# Side-chain substitutions in a minibinder against a Bacillota alanine acetyltransferase

A glutamate set among aromatic and aliphatic side chains distinguished this site on the β-strands of a Bacillota alanine acetyltransferase. A helical minibinder of 63 residues was modelled against it, with each new design made from the running best. All structures, and the effect of every substitution, were computational predictions rather than measurements.

Target sequence: MGYKIRKRTEEDVKEFITWTYDGIYSFYDNNIQQEKIDGFIQSVNSEKQFSVVDENNNLIGNCEFYNVEDDGETILAVGVQMKPSLTGQGNGSNFVHTVVEQGRELLNFSHLELAVVEFNKRAIRTYEKIGFKKKGKFDNEIRGNTYNFIIMAKDWR

Starting binder sequence: METLSAILFSPGLSAREIRERMFAIFQREMGSTDRKEFIAYLKRNLSPDEFRQFLWAQEMARR

That glutamate, target Glu113, formed a salt bridge with binder Arg52 and a hydrogen bond with binder Trp56, both on helix 4. The tryptophan also lay against a largely hydrophobic target surface that included Tyr66, Val68, Ala77, Phe138 and Ile151. Binder helices 2 and 3 faced an acidic stretch of the target comprising Asp70, Asp71 and Glu73.

## Q53M and R63I

In the prediction, Q53M with R63I rendered the binder far less sticky toward the target. Binder Gln53, on helix 4, had hydrogen-bonded to the backbone of target Lys137, and the terminal Arg63 had paired with target Glu64. Neither hydrophobic replacement could supply those polar interactions, which may explain why no reliable pose emerged.

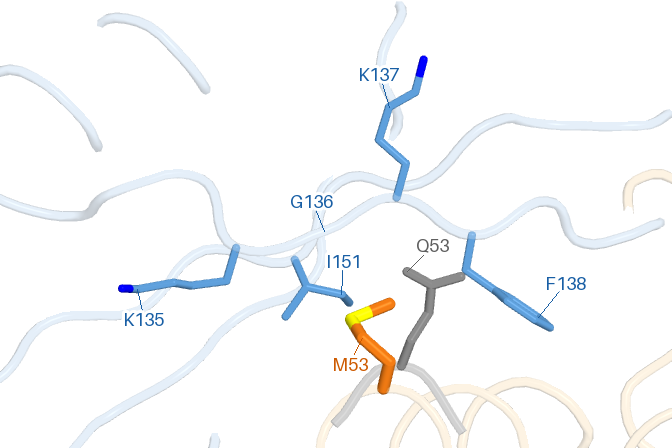
Q53M, with the old side chain in gray, the new one in orange, and target residues including Lys137 and Ile151 in blue. These views use one predicted model apiece and draw its polar contacts as dashes; only those that persist from model to model count as bonds in the text.

## I39Q and D49Y

Against the running best, still the starting design, I39Q with D49Y likely lost on binding. Binder Ile39, on helix 3, had rested against target Asp70 and Glu73, whereas Asp49, on helix 4, had only grazed target Lys135. The variant could not be placed with confidence, so disturbed packing at position 39 was only a possible cause.

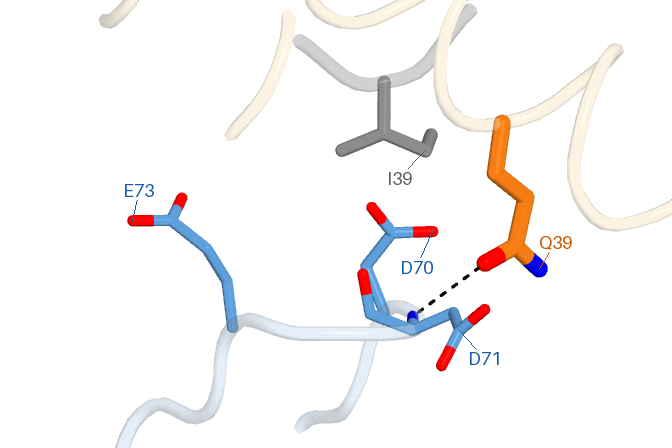
I39Q beside target Asp70, Asp71 and Glu73.

## K43R and F51K

K43R with F51K was predicted to reduce binding. Binder Lys43, on helix 3, and Phe51, on helix 4, had both leaned on target Glu73, the lysine adding a salt bridge. Although the replacements offered more positive charge near this acid, the pose became uncertain, suggesting that charge could not stand in for the original fit.

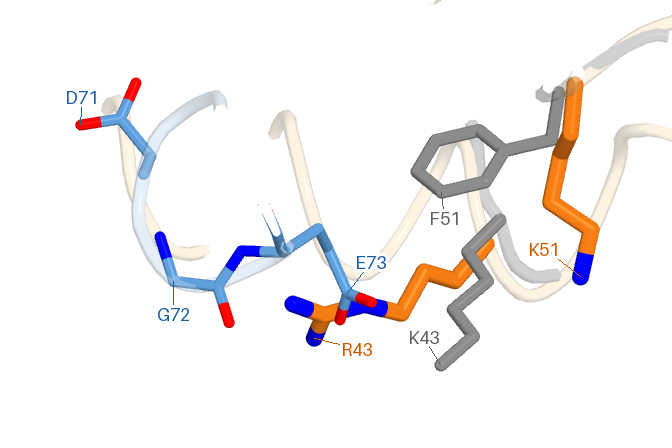
K43R and F51K laid onto the earlier pose, near target Asp71, Gly72 and Glu73.

## D49N and E59M

Against the target, the form carrying D49N and E59M was predicted to perform far better than the running best, and it took over that role. On helix 4, binder Asn49 hydrogen-bonded to the backbone of target Lys135, which the aspartate had scarcely reached. Binder Met59 kept the glutamate's contact with target Val68 and extended to Tyr66. Elsewhere, binder Arg62 gained a salt bridge with target Asp70, and binder Arg63 left target Tyr66.

An amide can donate a hydrogen bond where a carboxylate cannot, and methionine suits a hydrophobic patch bordered by acids better than glutamate does. Either or both could have produced the gain.

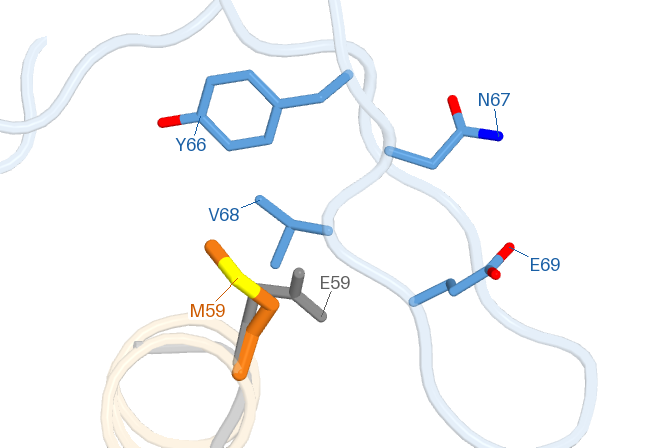
E59M beside target Tyr66, Asn67, Val68 and Glu69.

## R19N and R62K

R19N with R62K made the modelled binder far less sticky. Binder Arg19, on helix 2, had formed salt bridges with target Asp70 and Asp71, while Arg62, on helix 4, had engaged target Asp70 and the Glu69 backbone. Neither replacement held a lasting contact, plausibly because asparagine lacks arginine's charge and reach, and lysine its broad hydrogen-bonding group. A new bridge from binder Arg35 to target Asp70 did not make up the difference.

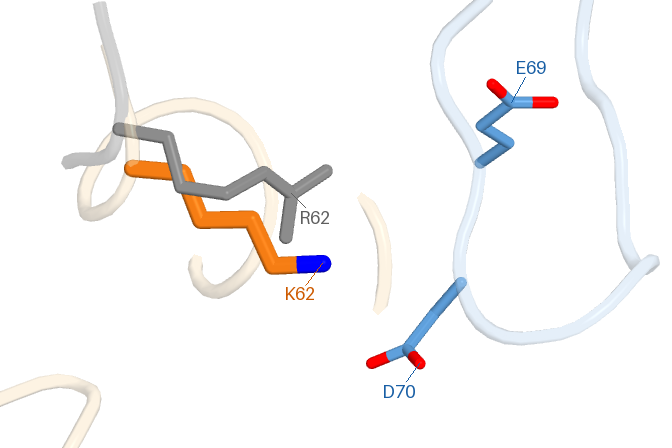
R62K beside target Glu69 and Asp70.

## F9N and R35N

Against the running best, F9N with R35N likely won on binding, and both substitutions were carried forward. On helix 3, binder Asn35 exchanged the arginine's packing and salt bridge with target Asp71 for hydrogen bonds to Asp70 and Asp71. Binder Arg19 lost its bridge to Asp71, and binder Arg62 its bridge to Asp70. A short amide may have fitted this acidic stretch better. Binder position 9, on helix 1, made no persistent target contact in either form, but an indirect contribution remained possible.

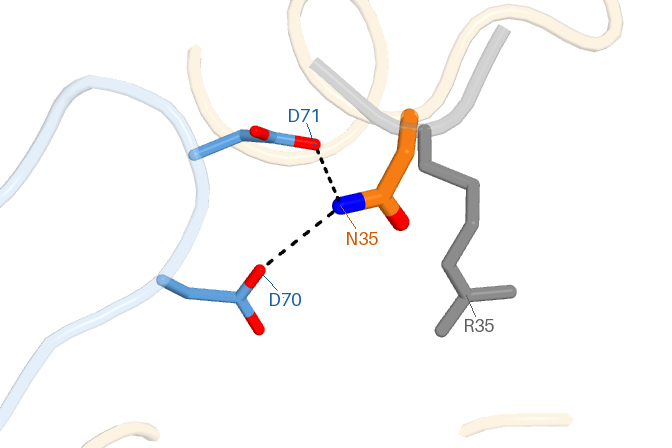
R35N beside target Asp70 and Asp71.

## N49D and A57L

The prediction for N49D with A57L was reduced binding. Restoring binder Asp49 removed the hydrogen bond to the backbone of target Lys135. Further along helix 4, Leu57 touched target Phe138 just as alanine had. Binder Met60 gained contact with target Phe149, while binder Gln53 lost target Gly136. The result was consistent with a useful amide at position 49, although the bulkier leucine could also have mattered.

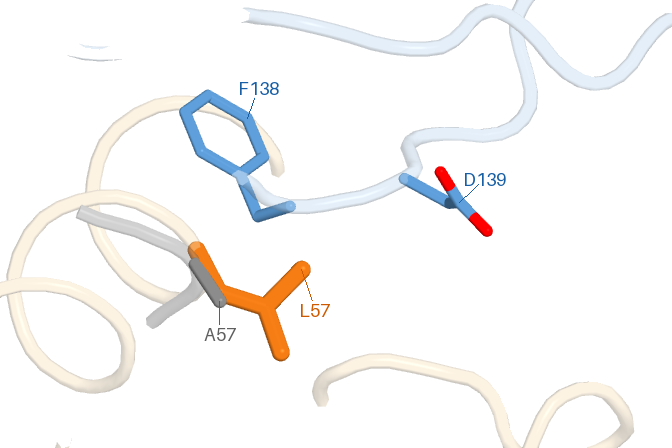
A57L beside target Phe138 and Asp139.

## I39V and A61G

The form with I39V and A61G was computed to perform worse than the running best. Binder Val39 kept target Glu73 but traded Asp70 for Asp71, and binder Asn35 lost its hydrogen bonds to those aspartates, although some contacts appeared elsewhere. On helix 4, Gly61 brushed target Asn140 as alanine had. The shorter valine may have reseated helix 3, or glycine may have loosened helix 4.

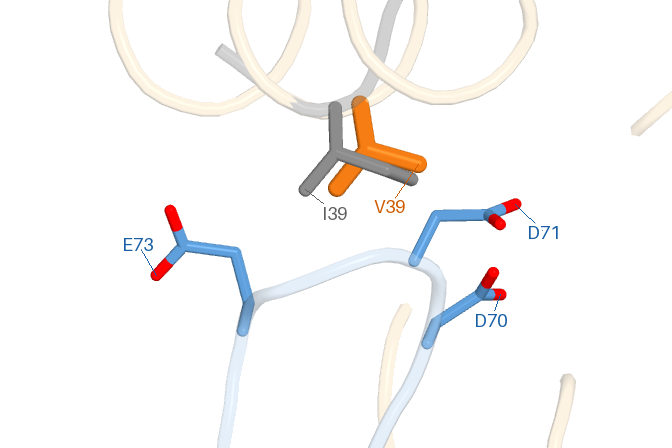
I39V beside target Asp70, Asp71 and Glu73.

## N35R and A61L

N35R with A61L left the binder less sticky in the prediction. Binder Arg35 recovered its packing and salt bridge with target Asp71 at the expense of the asparagine's hydrogen bonds, and binder Arg62 again paired with target Asp70. Binder Leu61 lost alanine's faint contact with target Asn140. This again pointed toward asparagine at position 35, though the accompanying substitution prevented a clean attribution.

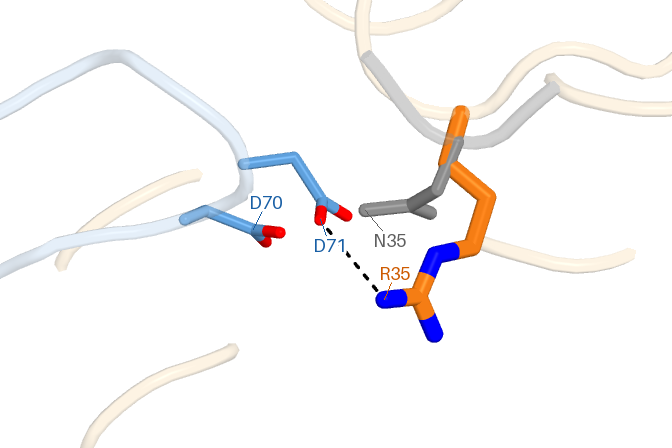
N35R beside target Asp70 and Asp71.

## R19N and M59N

R19N with M59N likely tied on binding, leaving the running best unchanged. Binder Asn19 gave up the salt bridge to target Asp70. Binder Asn59 lost target Tyr66, kept Val68 and added a hydrogen bond to the Glu69 backbone. Both substitutions may have been tolerated, or their effects may have cancelled. The tie hinted that R62K had contributed to the large loss seen earlier alongside R19N, albeit in a different background.

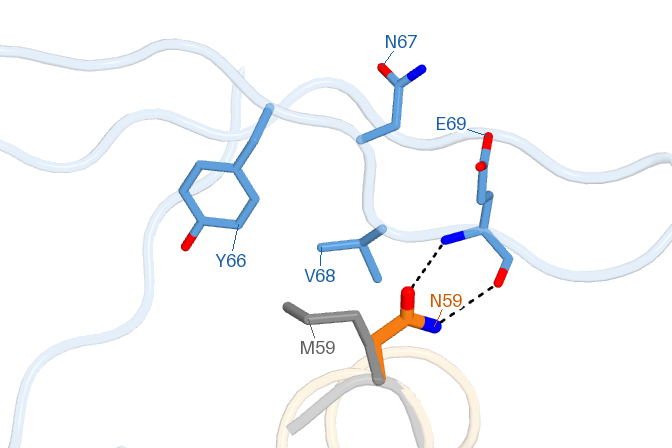
M59N beside target Tyr66, Val68 and Glu69.

## N49G and L55R

The form bearing N49G and L55R was predicted to perform far worse than the running best. Binder Gly49 had no side chain to bond with the backbone of target Lys135. On helix 4, Arg55 retained leucine's contact with target Ile75 and reached Val68 and Glu69, but binder Asn35, Lys36 and Ile39 each lost an interaction with the acidic stretch. A long, charged side chain on a hydrophobic patch may have unsettled its surroundings, and glycine may have weakened the helix.

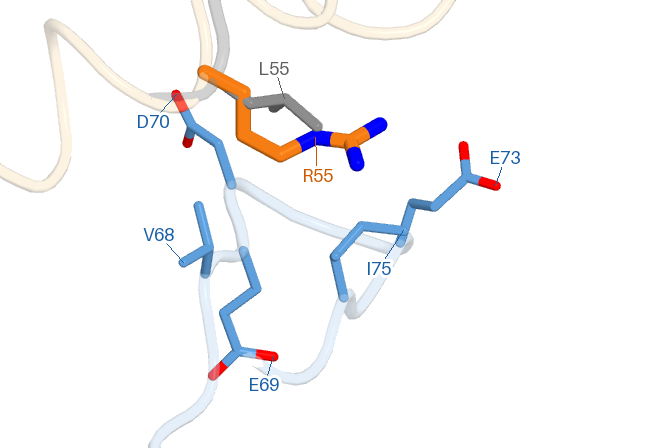
L55R among target residues including Val68, Glu69 and Ile75.

## W56F and R62K

As modelled, W56F with R62K rendered the binder far less sticky. Binder Trp56 had spanned the hydrophobic surface while hydrogen-bonding to target Glu113, and binder Arg62 had bonded to the backbone of target Glu69. No dependable pose remained. Phenylalanine is smaller and lacks the indole NH, which offered a plausible explanation, but R62K had already figured in another large loss.

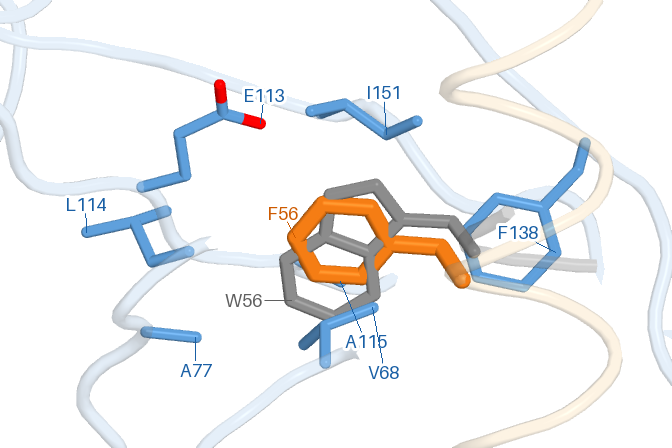
W56F among target residues including Val68, Glu113, Phe138 and Ile151.

## K36M and I39A

Against the running best, K36M with I39A likely lost heavily on binding. On helix 3, binder Met36 kept the lysine's contact with target Asp71 and added Gly72, but Ala39 only skimmed the acids that isoleucine had rested on. The binder shifted, and its Asn35 hydrogen bonds disappeared. As with valine, reduced bulk at position 39 may have deprived this helix of support.

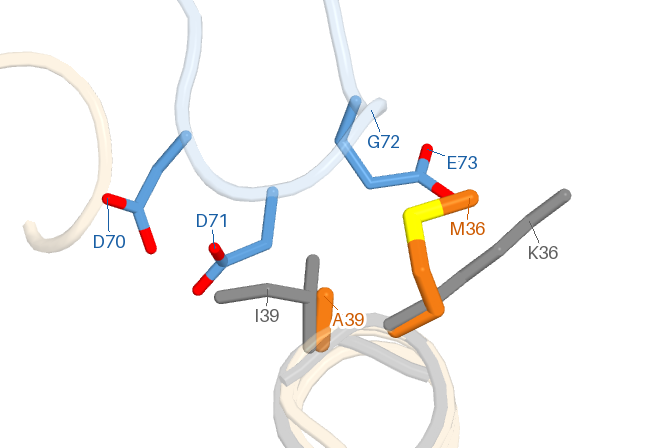
I39A and K36M beside target Asp70, Asp71, Gly72 and Glu73.

## R52Y and W56Y

R52Y with W56Y was predicted to reduce binding greatly. Binder Arg52 had lain against target Lys135 and Ile151 while pairing with Glu113, so this design altered both the salt bridge and the tryptophan's hydrogen bond to that glutamate. The complex could not be modelled confidently. Tyrosine can donate a hydrogen bond, but presumably replaced neither the arginine's charge nor the indole's shape.

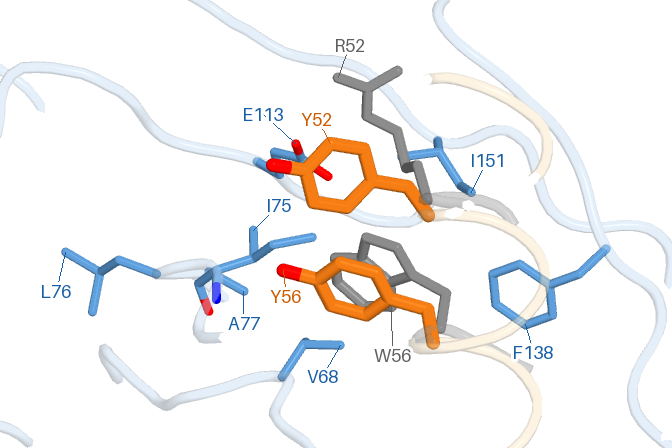
W56Y and R52Y laid onto the earlier pose, near target residues including Ile75, Glu113 and Phe138.

## R52F and Q53L

The form with R52F and Q53L performed far worse than the running best in the prediction. The salt bridge to target Glu113 and the hydrogen bond to the target Lys137 backbone vanished, and the binder adopted a different pose. Its Phe52 met target residues including Phe27, Tyr28 and Phe149, while its Leu53 met Glu64, Tyr66, Ala77 and Val78. The original polar pair may have helped to specify where helix 4 sat.

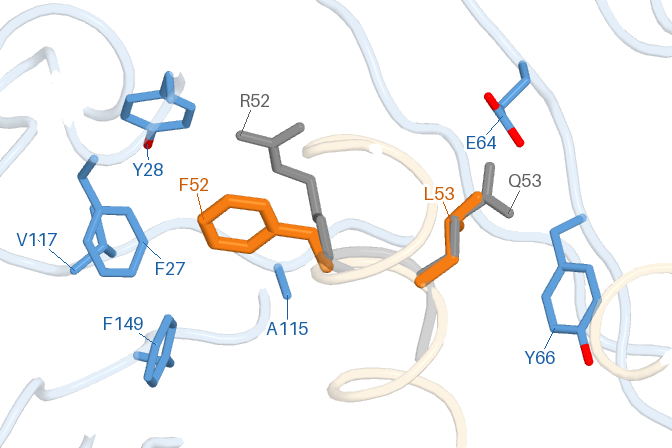
R52F and Q53L, with the old binder laid onto the new pose, near target residues including Phe27, Tyr28, Tyr66 and Phe149.

## R52D and A57W

R52D with A57W made the binder far less sticky by computation, and its placement was unresolved. Binder Asp52 brought a negative charge to the position that had paired with target Glu113, and Trp57 put a large ring where alanine had met target Phe138. Repulsion, crowding or both could have been responsible.

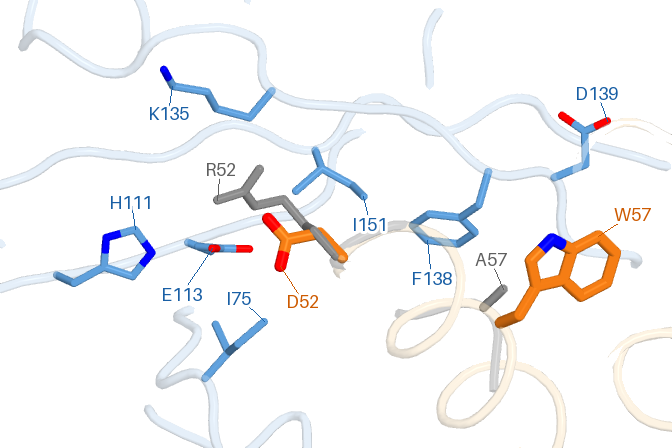
R52D and A57W laid onto the earlier pose, near target residues including Glu113, Lys135 and Phe138.

## M22A and R52Y

Against the running best, M22A with R52Y likely lost on binding by a wide margin, and no trustworthy pose was obtained. Binder Met22, on helix 2, had made no sustained target contact, so loss of the Arg52 salt bridge to target Glu113 was the more direct explanation. An effect of alanine on the binder's own fold could not be excluded.

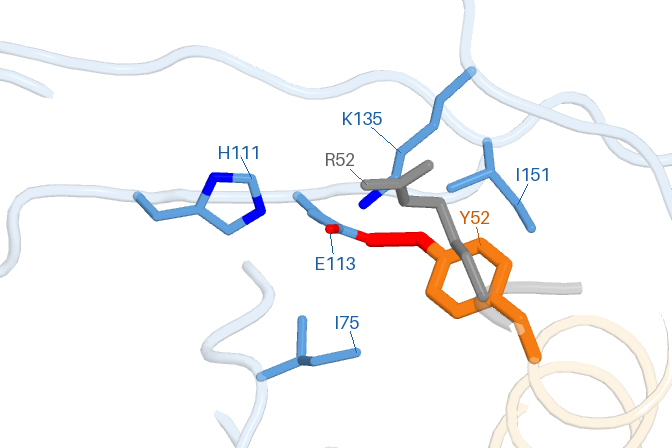
R52Y beside target residues including Glu113, Lys135 and Ile151.

## The final design: F9N, R35N, D49N and E59M

The best design overall combined D49N and E59M with F9N and R35N. It was predicted to bind far better than the starting design, through a confidently modelled interface.

Final binder sequence: METLSAILNSPGLSAREIRERMFAIFQREMGSTDNKEFIAYLKRNLSPNEFRQFLWAQMMARR

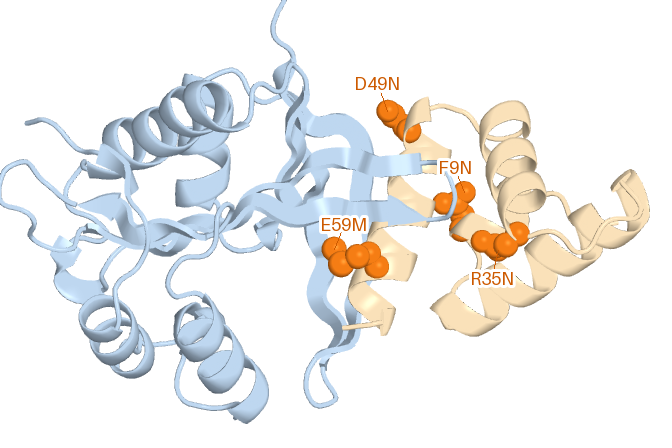
The final complex, with the target in pale blue, the binder in pale orange, and side chains that differ from the start as orange spheres.

## What the predictions favored

Because substitutions came in pairs, preferences at single positions remained inferences. The predictions favored an interface centred on binder helix 4, with cationic Arg52 and the indole of Trp56 converging on target Glu113, and the indole covering the adjacent hydrophobic surface. Around them, they favored amides at binder positions 49 and 53 for bonding to the target backbone, leucine at 55, alanine at 57 and 61, and arginine at 62. Binder position 59 appeared to accept either methionine or asparagine, both uncharged, in place of glutamate.

At the target's acidic stretch, fit seemed to matter more than added positive charge. The favored binder offered Asn35 for hydrogen bonding, Ile39 and Phe51 for packing, and Lys43 for a salt bridge, while Arg19 appeared more dispensable. The predictions argued against replacing Arg52 or Trp56, making position 53 hydrophobic, shrinking Ile39, putting glycine into helix 4, or exchanging Phe51 or Leu55 for a basic residue.